Scientist: The site on our target, a DUF3037 domain-containing protein from Bacteroidota, sets nonpolar side chains beside charged ones. How can a nanobody cover such a surface when charged groups resist being taken out of water?

The target sequence is: MQERHLYEYATIRFVPKVEREEFINVGIVLFSKRCKYLKSLYTIDENKLKLFSSELDMNCLKEGLHVFDRICSGSKEGGMIASMDVPDRFRWLTAVKSSCIQVSRPHPGFSEDLDATLERLFKELVL

The starting nanobody is: QWQLVESGGGLVQAGGSLRLSCTASGFAVSNNNMGWYRQTAGNEREWVAFILDYGATVYADSVKGRFTISRDNAKNTVYLQMNSLKPEDTAVYYCATEGDDDDDDDPGALYWGQGTPVTVSS

This is the structural model for those sequences.
Amino acid sequence: MQERHLYEYATIRFVPKVEREEFINVGIVLFSKRCKYLKSLYTIDENKLKLFSSELDMNCLKEGLHVFDRICSGSKEGGMIASMDVPDRFRWLTAVKSSCIQVSRPHPGFSEDLDATLERLFKELVL
Amino acid sequence: QWQLVESGGGLVQAGGSLRLSCTASGFAVSNNNMGWYRQTAGNEREWVAFILDYGATVYADSVKGRFTISRDNAKNTVYLQMNSLKPEDTAVYYCATEGDDDDDDDPGALYWGQGTPVTVSS
């Protein structure tokens, strides 16, 4: 058996107007407790987003997505949340709810290579 | 002084069913990701199924639809219900728990029971 690691992922959703209950996946956050792994990938495809919503708030989206970078890396710019241990950071990120960003419930899986899994999930669920 | 004790293994004919049990002591199954691995002779252990602390489950493709993992928090026990057993399910089955390494530099370790053998005859 190659070493396989339990992981959890969630999708990062752009939500232009909560009342419409519509979203587009713009990213993935991937977590493994045993590997102390927490990383995200996201994209801002302006053409796709403009077709989806005429009232795109690009600054809200960019700032919301930059939170994932700071928290995942444990950057000092992420403040108190970025200083927490990896499992707590992941739980905080999956509870994120802002004017334009939501996150899916976590989905478990097993992986031999977490970086490769993050890229595969991103390609399959976001791109 | 944590402990995982598996039981329920045995000999069964193909198409049959078994229910494996894993009783934990020293920690709560509700606070940990719990699961099952299996090992055939000459091979490394392979994961079979896991139940996460919040209740989500994940299964290896080879057992999806046939095996069900569940837990009873009051009995501190995890179960693996194995239905429609095949000869290739023959293995030693190990209960496992992920991580008690909050105060460790260890990148995370699996803790194992002693295993319970399952033989599926054709």

Colleague: The structures and binding changes we can draw on are all computed, not measured. Numbering runs sequentially along each chain, with no antibody scheme, and residues belong to the binder unless we assign them to the target.

At the start, Phe50, Leu52, Ala56 and Val58 in CDR2, with Asn33 in CDR1 and framework Trp47, cover target Leu6, Pro108 and Phe110. Tyr54 hydrogen-bonds to target Glu8, and the acidic CDR3 loop reaches target Arg34.

Scientist: Suppose I claim that the candidate with isoleucine in place of Gly108 and tryptophan in place of Ala109 binds better than the start. Do you agree?

Colleague: I agree, it is predicted to bind better. In CDR3, Gly108 offers only a backbone hydrogen bond to target Arg34. Ile108 keeps that, adds a backbone-to-backbone bond with the same residue, and lies against target Lys33, Arg34 and Lys36, whose long carbon stems can suit a nonpolar partner. Asp106 also gains a backbone hydrogen bond with target Lys36. Position 109 only grazes target Arg34 either way, though the paired substitutions cannot be credited separately. This becomes the reference, the best design so far, on which the next candidate is built.

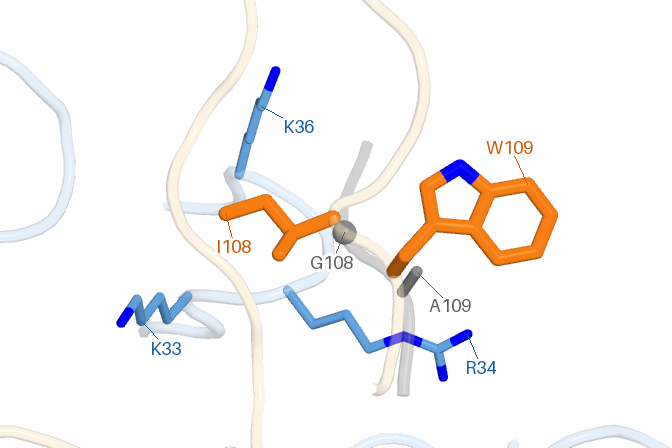
Isoleucine in place of Gly108 and tryptophan in place of Ala109 near target Lys33, Arg34 and Lys36, with old side chains gray, new ones orange and target residues blue. Here and below, any dashes link polar atoms that lie close in one sampled model; the text goes by what most predictions agree on, which may be fewer bonds.

Scientist: Do glutamine in place of Val58 and aspartate in place of Leu110 make the binder stickier?

Colleague: No, it is predicted to be far less sticky, with no reliable bound arrangement. In the reference, Val58 rests on target Pro108 and Phe110, and Leu110 in CDR3 leans on target Arg34. Polar groups may be costly to bury in these spots, but either substitution could be responsible.

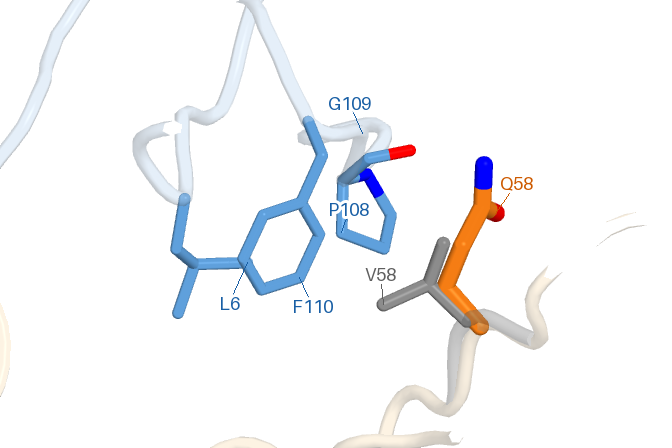
Glutamine in place of Val58, laid onto the reference pose, with target Leu6, Pro108, Gly109 and Phe110.

Scientist: Would swapping the reference for a candidate with proline in place of Asn32 and tyrosine in place of Phe50 improve our hit?

Colleague: No, that is a large predicted setback, and the binder's placement becomes uncertain. Asn32 in CDR1 only brushes target Lys33, while Phe50 sits against target Leu6 and Phe110. Tyrosine would bring a hydroxyl to that greasy patch, and proline could distort CDR1. Either might account for the loss.

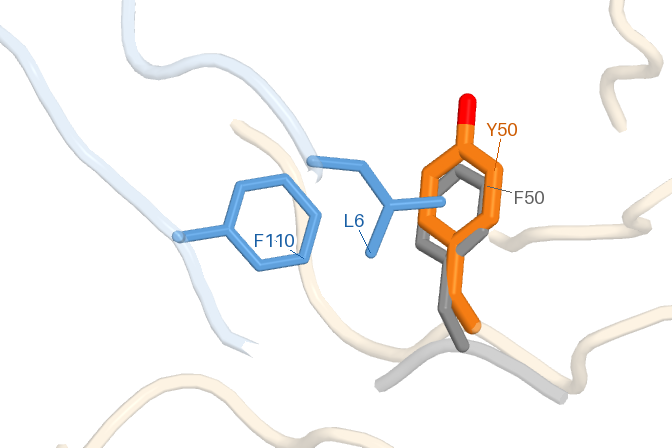
Tyrosine in place of Phe50, with target Leu6 and Phe110.

Scientist: How do you rate methionine in place of Phe50, on its own?

Colleague: Most likely very harmful: computed binding is far worse, with no dependable pose. Methionine is nonpolar too, so greasiness alone seems insufficient. Target Leu6 and Phe110 may need the flat, rigid face of the ring.

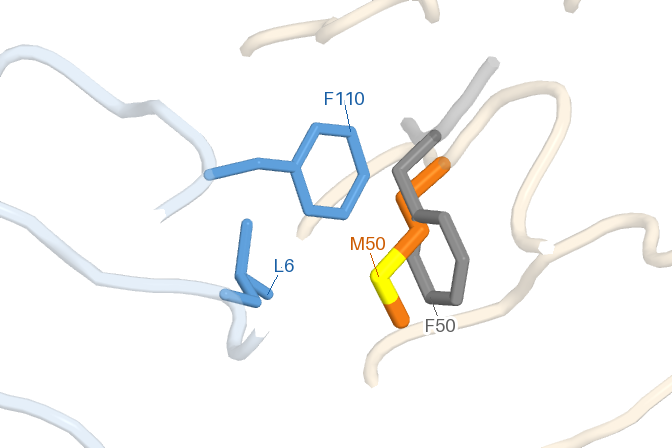
Methionine in place of Phe50, with target Leu6 and Phe110.

Scientist: Is the binder improved by serine in place of Thr57 and valine in place of Leu110?

Colleague: It appears not; predicted binding worsens sharply, and no trustworthy complex emerges. Thr57 in CDR2 hardly meets target Pro108, whereas Leu110 lies along target Arg34. The shorter valine may fail to reach that arginine, or serine may loosen the CDR2 backbone.

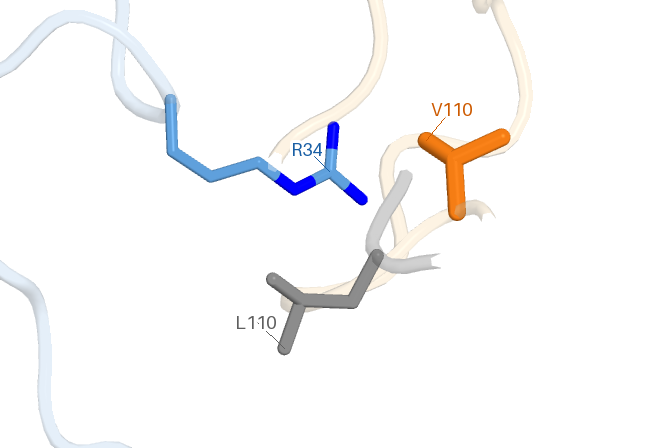
Valine in place of Leu110, with target Arg34.

Scientist: Say I claim that threonine in place of Phe50 with alanine in place of Ile108 beats the reference. Agree or disagree?

Colleague: Disagree; it is predicted to bind far worse and cannot be placed with confidence. Phe50 covers target Leu6 and Phe110, and Ile108 covers target Lys33, Arg34 and Lys36. Shrinking both probably removes nonpolar surface from separate parts of the interface, in unknown shares.

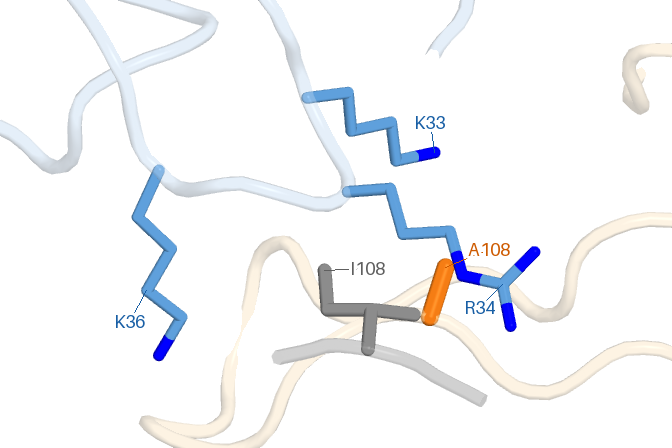
Alanine in place of Ile108, with target Lys33, Arg34 and Lys36.

Scientist: Does the binder get stickier with aspartate in place of Gly99 and tryptophan in place of Asp106?

Colleague: No, much less sticky in the prediction, which leaves the pose unresolved. Both positions are in CDR3, where Gly99 skims target Lys33 and Asp106 has a backbone hydrogen bond with target Lys36. Losing glycine's flexibility or adding a bulky ring could reshape the loop.

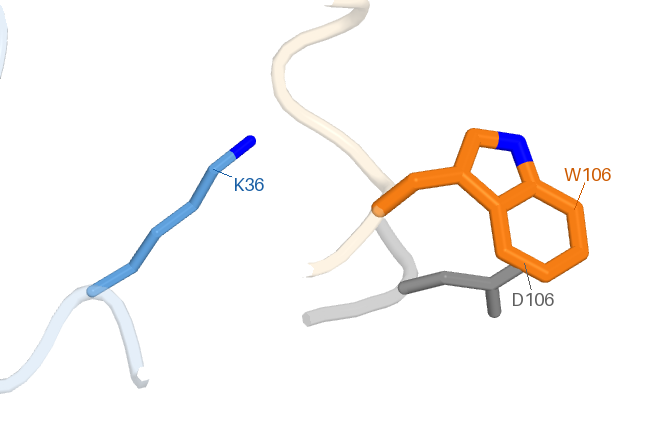
Tryptophan in place of Asp106, with target Lys36.

Scientist: Would moving to glutamine in place of Asp101 and alanine in place of Pro107 improve our hit?

Colleague: No, it is a predicted setback. In this reference, Asp101 in CDR3 forms a salt bridge with target Lys36, while neutral Gln101 finds no lasting partner. Position 107 trades a faint touch on target Arg34 for one on target Lys36. Elsewhere, Trp47 leaves target Arg4, Asp104 loses a backbone hydrogen bond with target Lys36, and Ile108 loses its backbone-to-backbone bond with target Arg34. The missing charge, a looser loop, or both could be the cause.

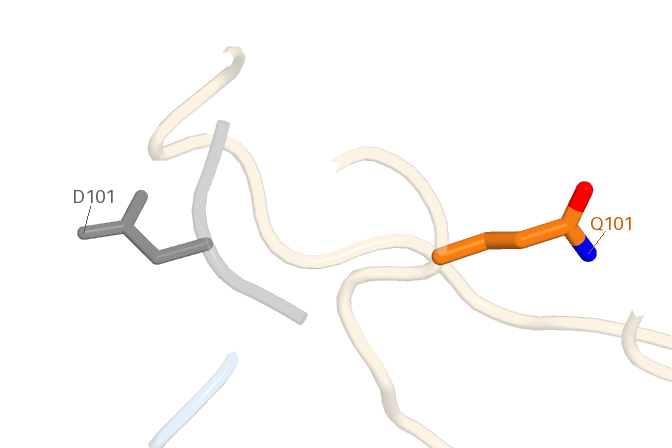
Glutamine in place of Asp101, with the old binder laid onto the new pose and no target residue close enough to draw.

Scientist: Rate tryptophan in place of Tyr54 for me.

Colleague: Beneficial, most likely: it is predicted to bind better and becomes the reference. At this CDR2 position, either residue hydrogen-bonds to target Glu8 and presses against target Glu8 and Pro106. The contacts are unchanged, so they don't explain the gain. Perhaps the broader indole ring fits more snugly while still offering the glutamate a hydrogen-bond donor.

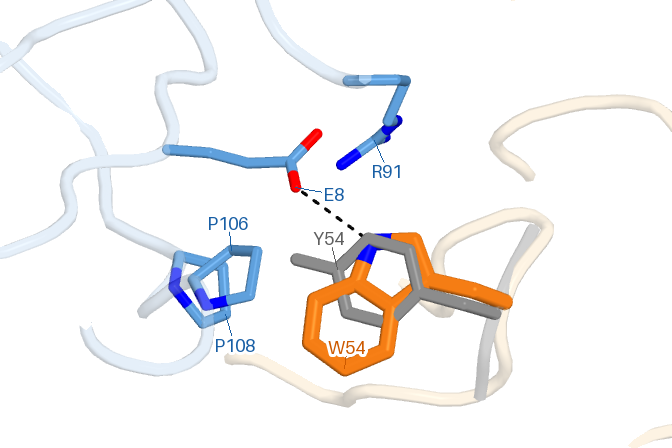
Tryptophan in place of Tyr54, with target Glu8, Arg91, Pro106 and Pro108.

Scientist: Is that design improved by isoleucine in place of Asp53 and asparagine in place of Asp101?

Colleague: Apparently not; modelled binding is far worse, without a convincing pose. Asp53 in CDR2 just reaches target Arg91. Asp101 pairs with target Lys36, although it also lies near the like-charged target Asp85. Each substitution removes a negative charge near a positive one, which may outweigh any relief from repulsion.

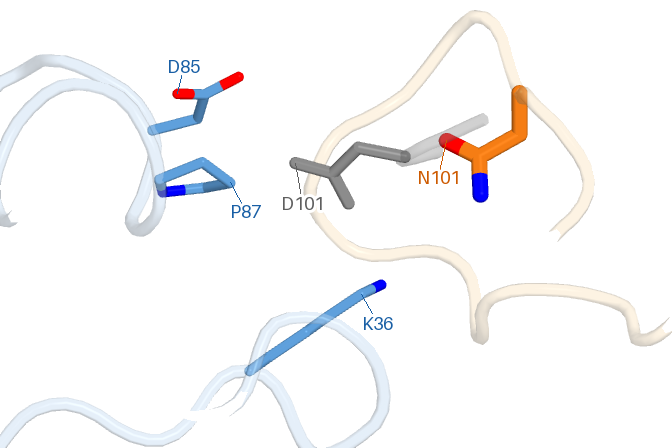
Asparagine in place of Asp101, laid onto the reference pose, with target Lys36, Asp85 and Pro87.

Scientist: Here is a claim: isoleucine in place of Phe50 gives a better binder than the reference. Do you agree?

Colleague: I disagree; predicted binding is far worse, and the complex is poorly defined. Isoleucine is hydrophobic but branches close to the backbone. Taken with methionine, it suggests that target Leu6 and Phe110 favor the shape and reach of phenylalanine.

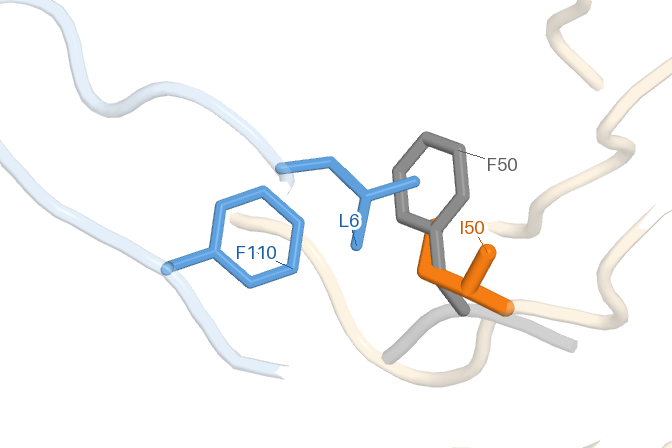
Isoleucine in place of Phe50, with target Leu6 and Phe110.

Scientist: Does glutamate in place of Pro107 make the binder stickier?

Colleague: No, it is predicted to be less sticky. Pro107 only grazes target Arg34, and Glu107 makes no stable contact despite the positive charges nearby. Its neighbor Ile108 loses its backbone hydrogen bonding to target Arg34, and a backbone bond with target Lys36 shifts from Asp106 to Asp105. I infer that proline's rigidity helps hold this stretch of CDR3 in position.

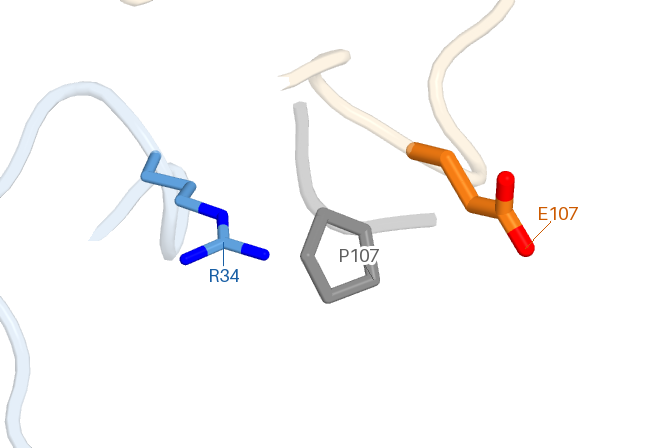
Glutamate in place of Pro107, with target Arg34.

Scientist: Would trading the reference for threonine in place of Asp53 and serine in place of Ala56 improve our hit?

Colleague: No, the prediction is a large setback, with no settled pose. Threonine removes the charge at the edge of target Arg91, and serine adds a hydroxyl where Ala56 meets the nonpolar ring of target Pro108. Either CDR2 change could be the costly one.

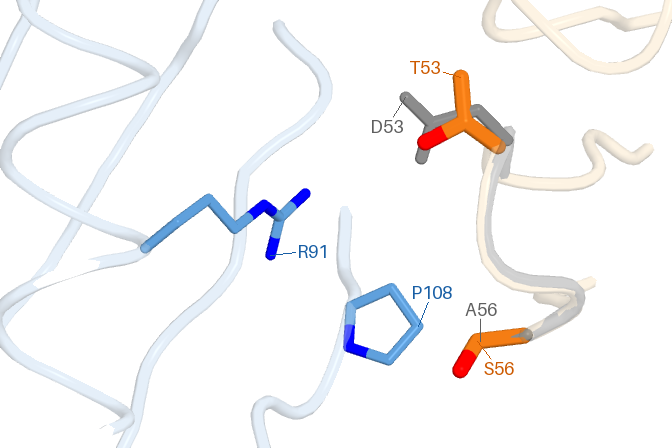
Threonine in place of Asp53 and serine in place of Ala56, laid onto the reference pose, with target Arg91 and Pro108.

Scientist: How would you rate leucine in place of Ile108 together with alanine in place of Trp109?

Colleague: Most likely beneficial: predicted binding improves, and both carry forward into the reference. Leu108 keeps isoleucine's contacts with target Lys33, Arg34 and Lys36, including the backbone bonds. Ala109 brushes target Arg34 as lightly as tryptophan does. Pro107 now settles against target His5 and Arg34, while Asp104 and Asp106 give up backbone hydrogen bonds with target Lys36. The loop seems to reseat itself favorably, though neither substitution can take sole credit.

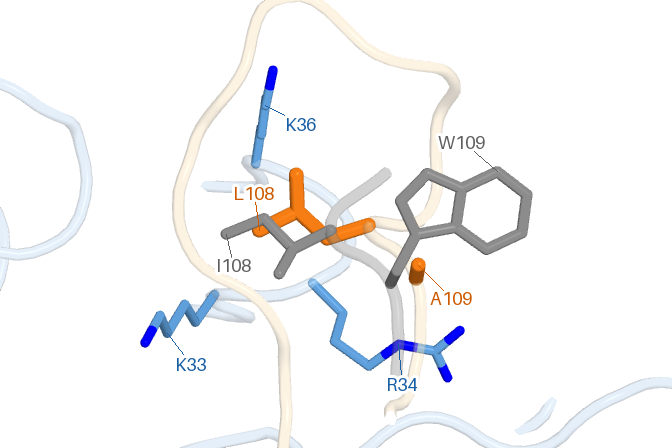
Leucine in place of Ile108 and alanine in place of Trp109, with target Lys33, Arg34 and Lys36.

Scientist: Is this binder improved by asparagine in place of Asp102?

Colleague: It appears not; computed binding falls steeply. Neither residue at this CDR3 position holds a steady target contact, so direct contacts don't explain it. Pro107 does lose its hold on target His5 and Arg34, hinting that the aspartate supports the loop's shape.

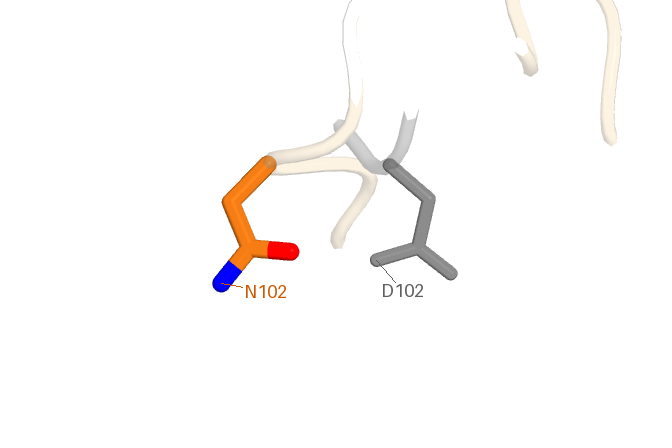
Asparagine in place of Asp102, with no target residue close enough to draw.

Scientist: Suppose I say isoleucine in place of Val58 makes a better binder. Agree or disagree?

Colleague: Disagree; predicted binding is about equal, so the reference keeps valine. Ile58 retains the contacts with target Pro108 and Phe110 and also reaches target Gly109. There seems to be room for the extra carbon, but little reward for it.

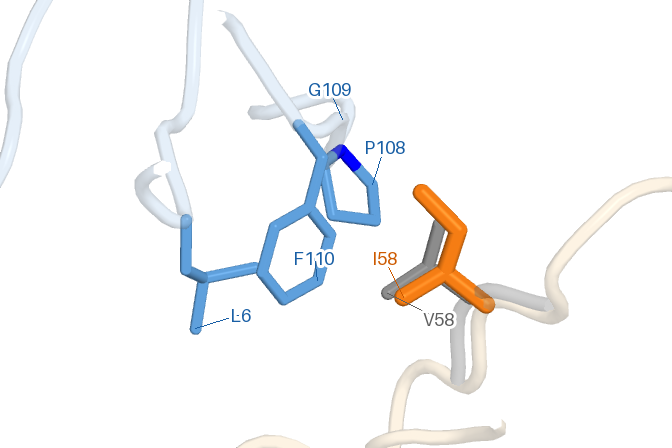
Isoleucine in place of Val58, with target Leu6, Pro108, Gly109 and Phe110.

Scientist: Does isoleucine in place of Val58, combined with glycine in place of Leu108, make it stickier?

Colleague: No, it is predicted to be less sticky. Ile58 again adds target Gly109, and since that substitution is neutral alone, the loss points to glycine. Gly108 keeps a backbone hydrogen bond to target Arg34, but loses the backbone-to-backbone bond and the packing against target Lys33, Arg34 and Lys36. Pro107 also leaves target His5 and Arg34. A sizeable side chain at binder position 108 probably anchors this segment.

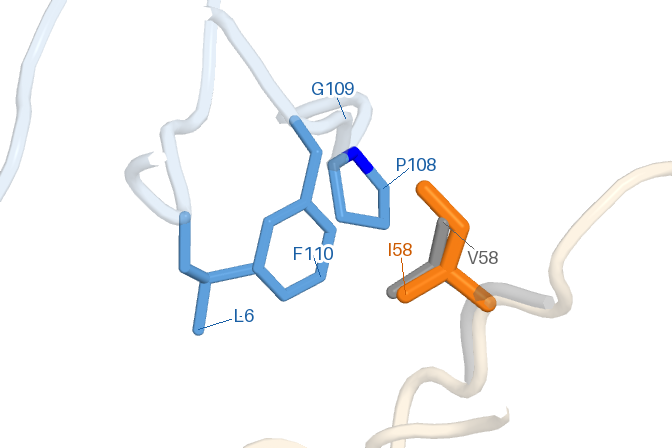
Isoleucine in place of Val58 in this paired candidate, with target Leu6, Pro108, Gly109 and Phe110.

Scientist: Which design is best overall?

Colleague: The one with tryptophan in place of Tyr54 and leucine in place of Gly108, with position 109 back at alanine. It is predicted to bind far better than the start, with moderate confidence in the modelled interface.

Its sequence is: QWQLVESGGGLVQAGGSLRLSCTASGFAVSNNNMGWYRQTAGNEREWVAFILDWGATVYADSVKGRFTISRDNAKNTVYLQMNSLKPEDTAVYYCATEGDDDDDDDPLALYWGQGTPVTVSS

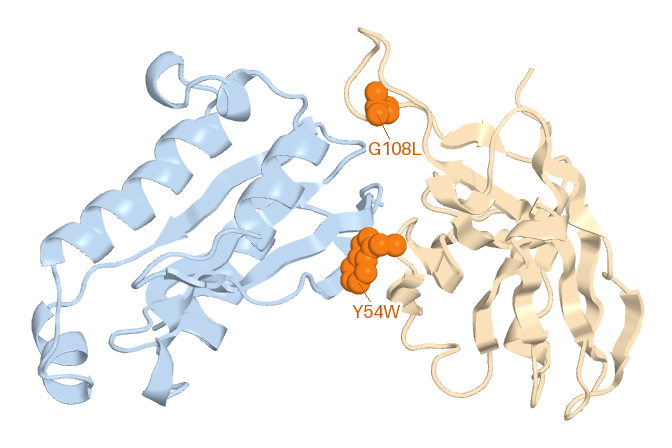
The whole final complex, with the target pale blue, the binder pale orange and the changed side chains, Trp54 and Leu108, as orange spheres.

Scientist: So what does this target want from a binder?

Colleague: The predictions favor a closely fitted nonpolar face over target Leu6, Pro108 and Phe110: phenylalanine at binder position 50 and valine or isoleucine at 58, alongside Ala56 and the unvaried Asn33, Trp47 and Leu52. At 54 they favor tryptophan, a broad ring that can hydrogen-bond to target Glu8. In CDR3 they favor an aliphatic side chain such as leucine at 108, lying across target Lys33, Arg34 and Lys36, with Pro107 beside it and Asp102 retained despite its lack of contacts.

They argue against methionine or isoleucine at 50, glutamate at 107 and glycine at 108. More tentatively, because the evidence comes from paired substitutions, they argue against polar groups at 56 and 58, replacing Leu110, or removing the charges of Asp53 and Asp101.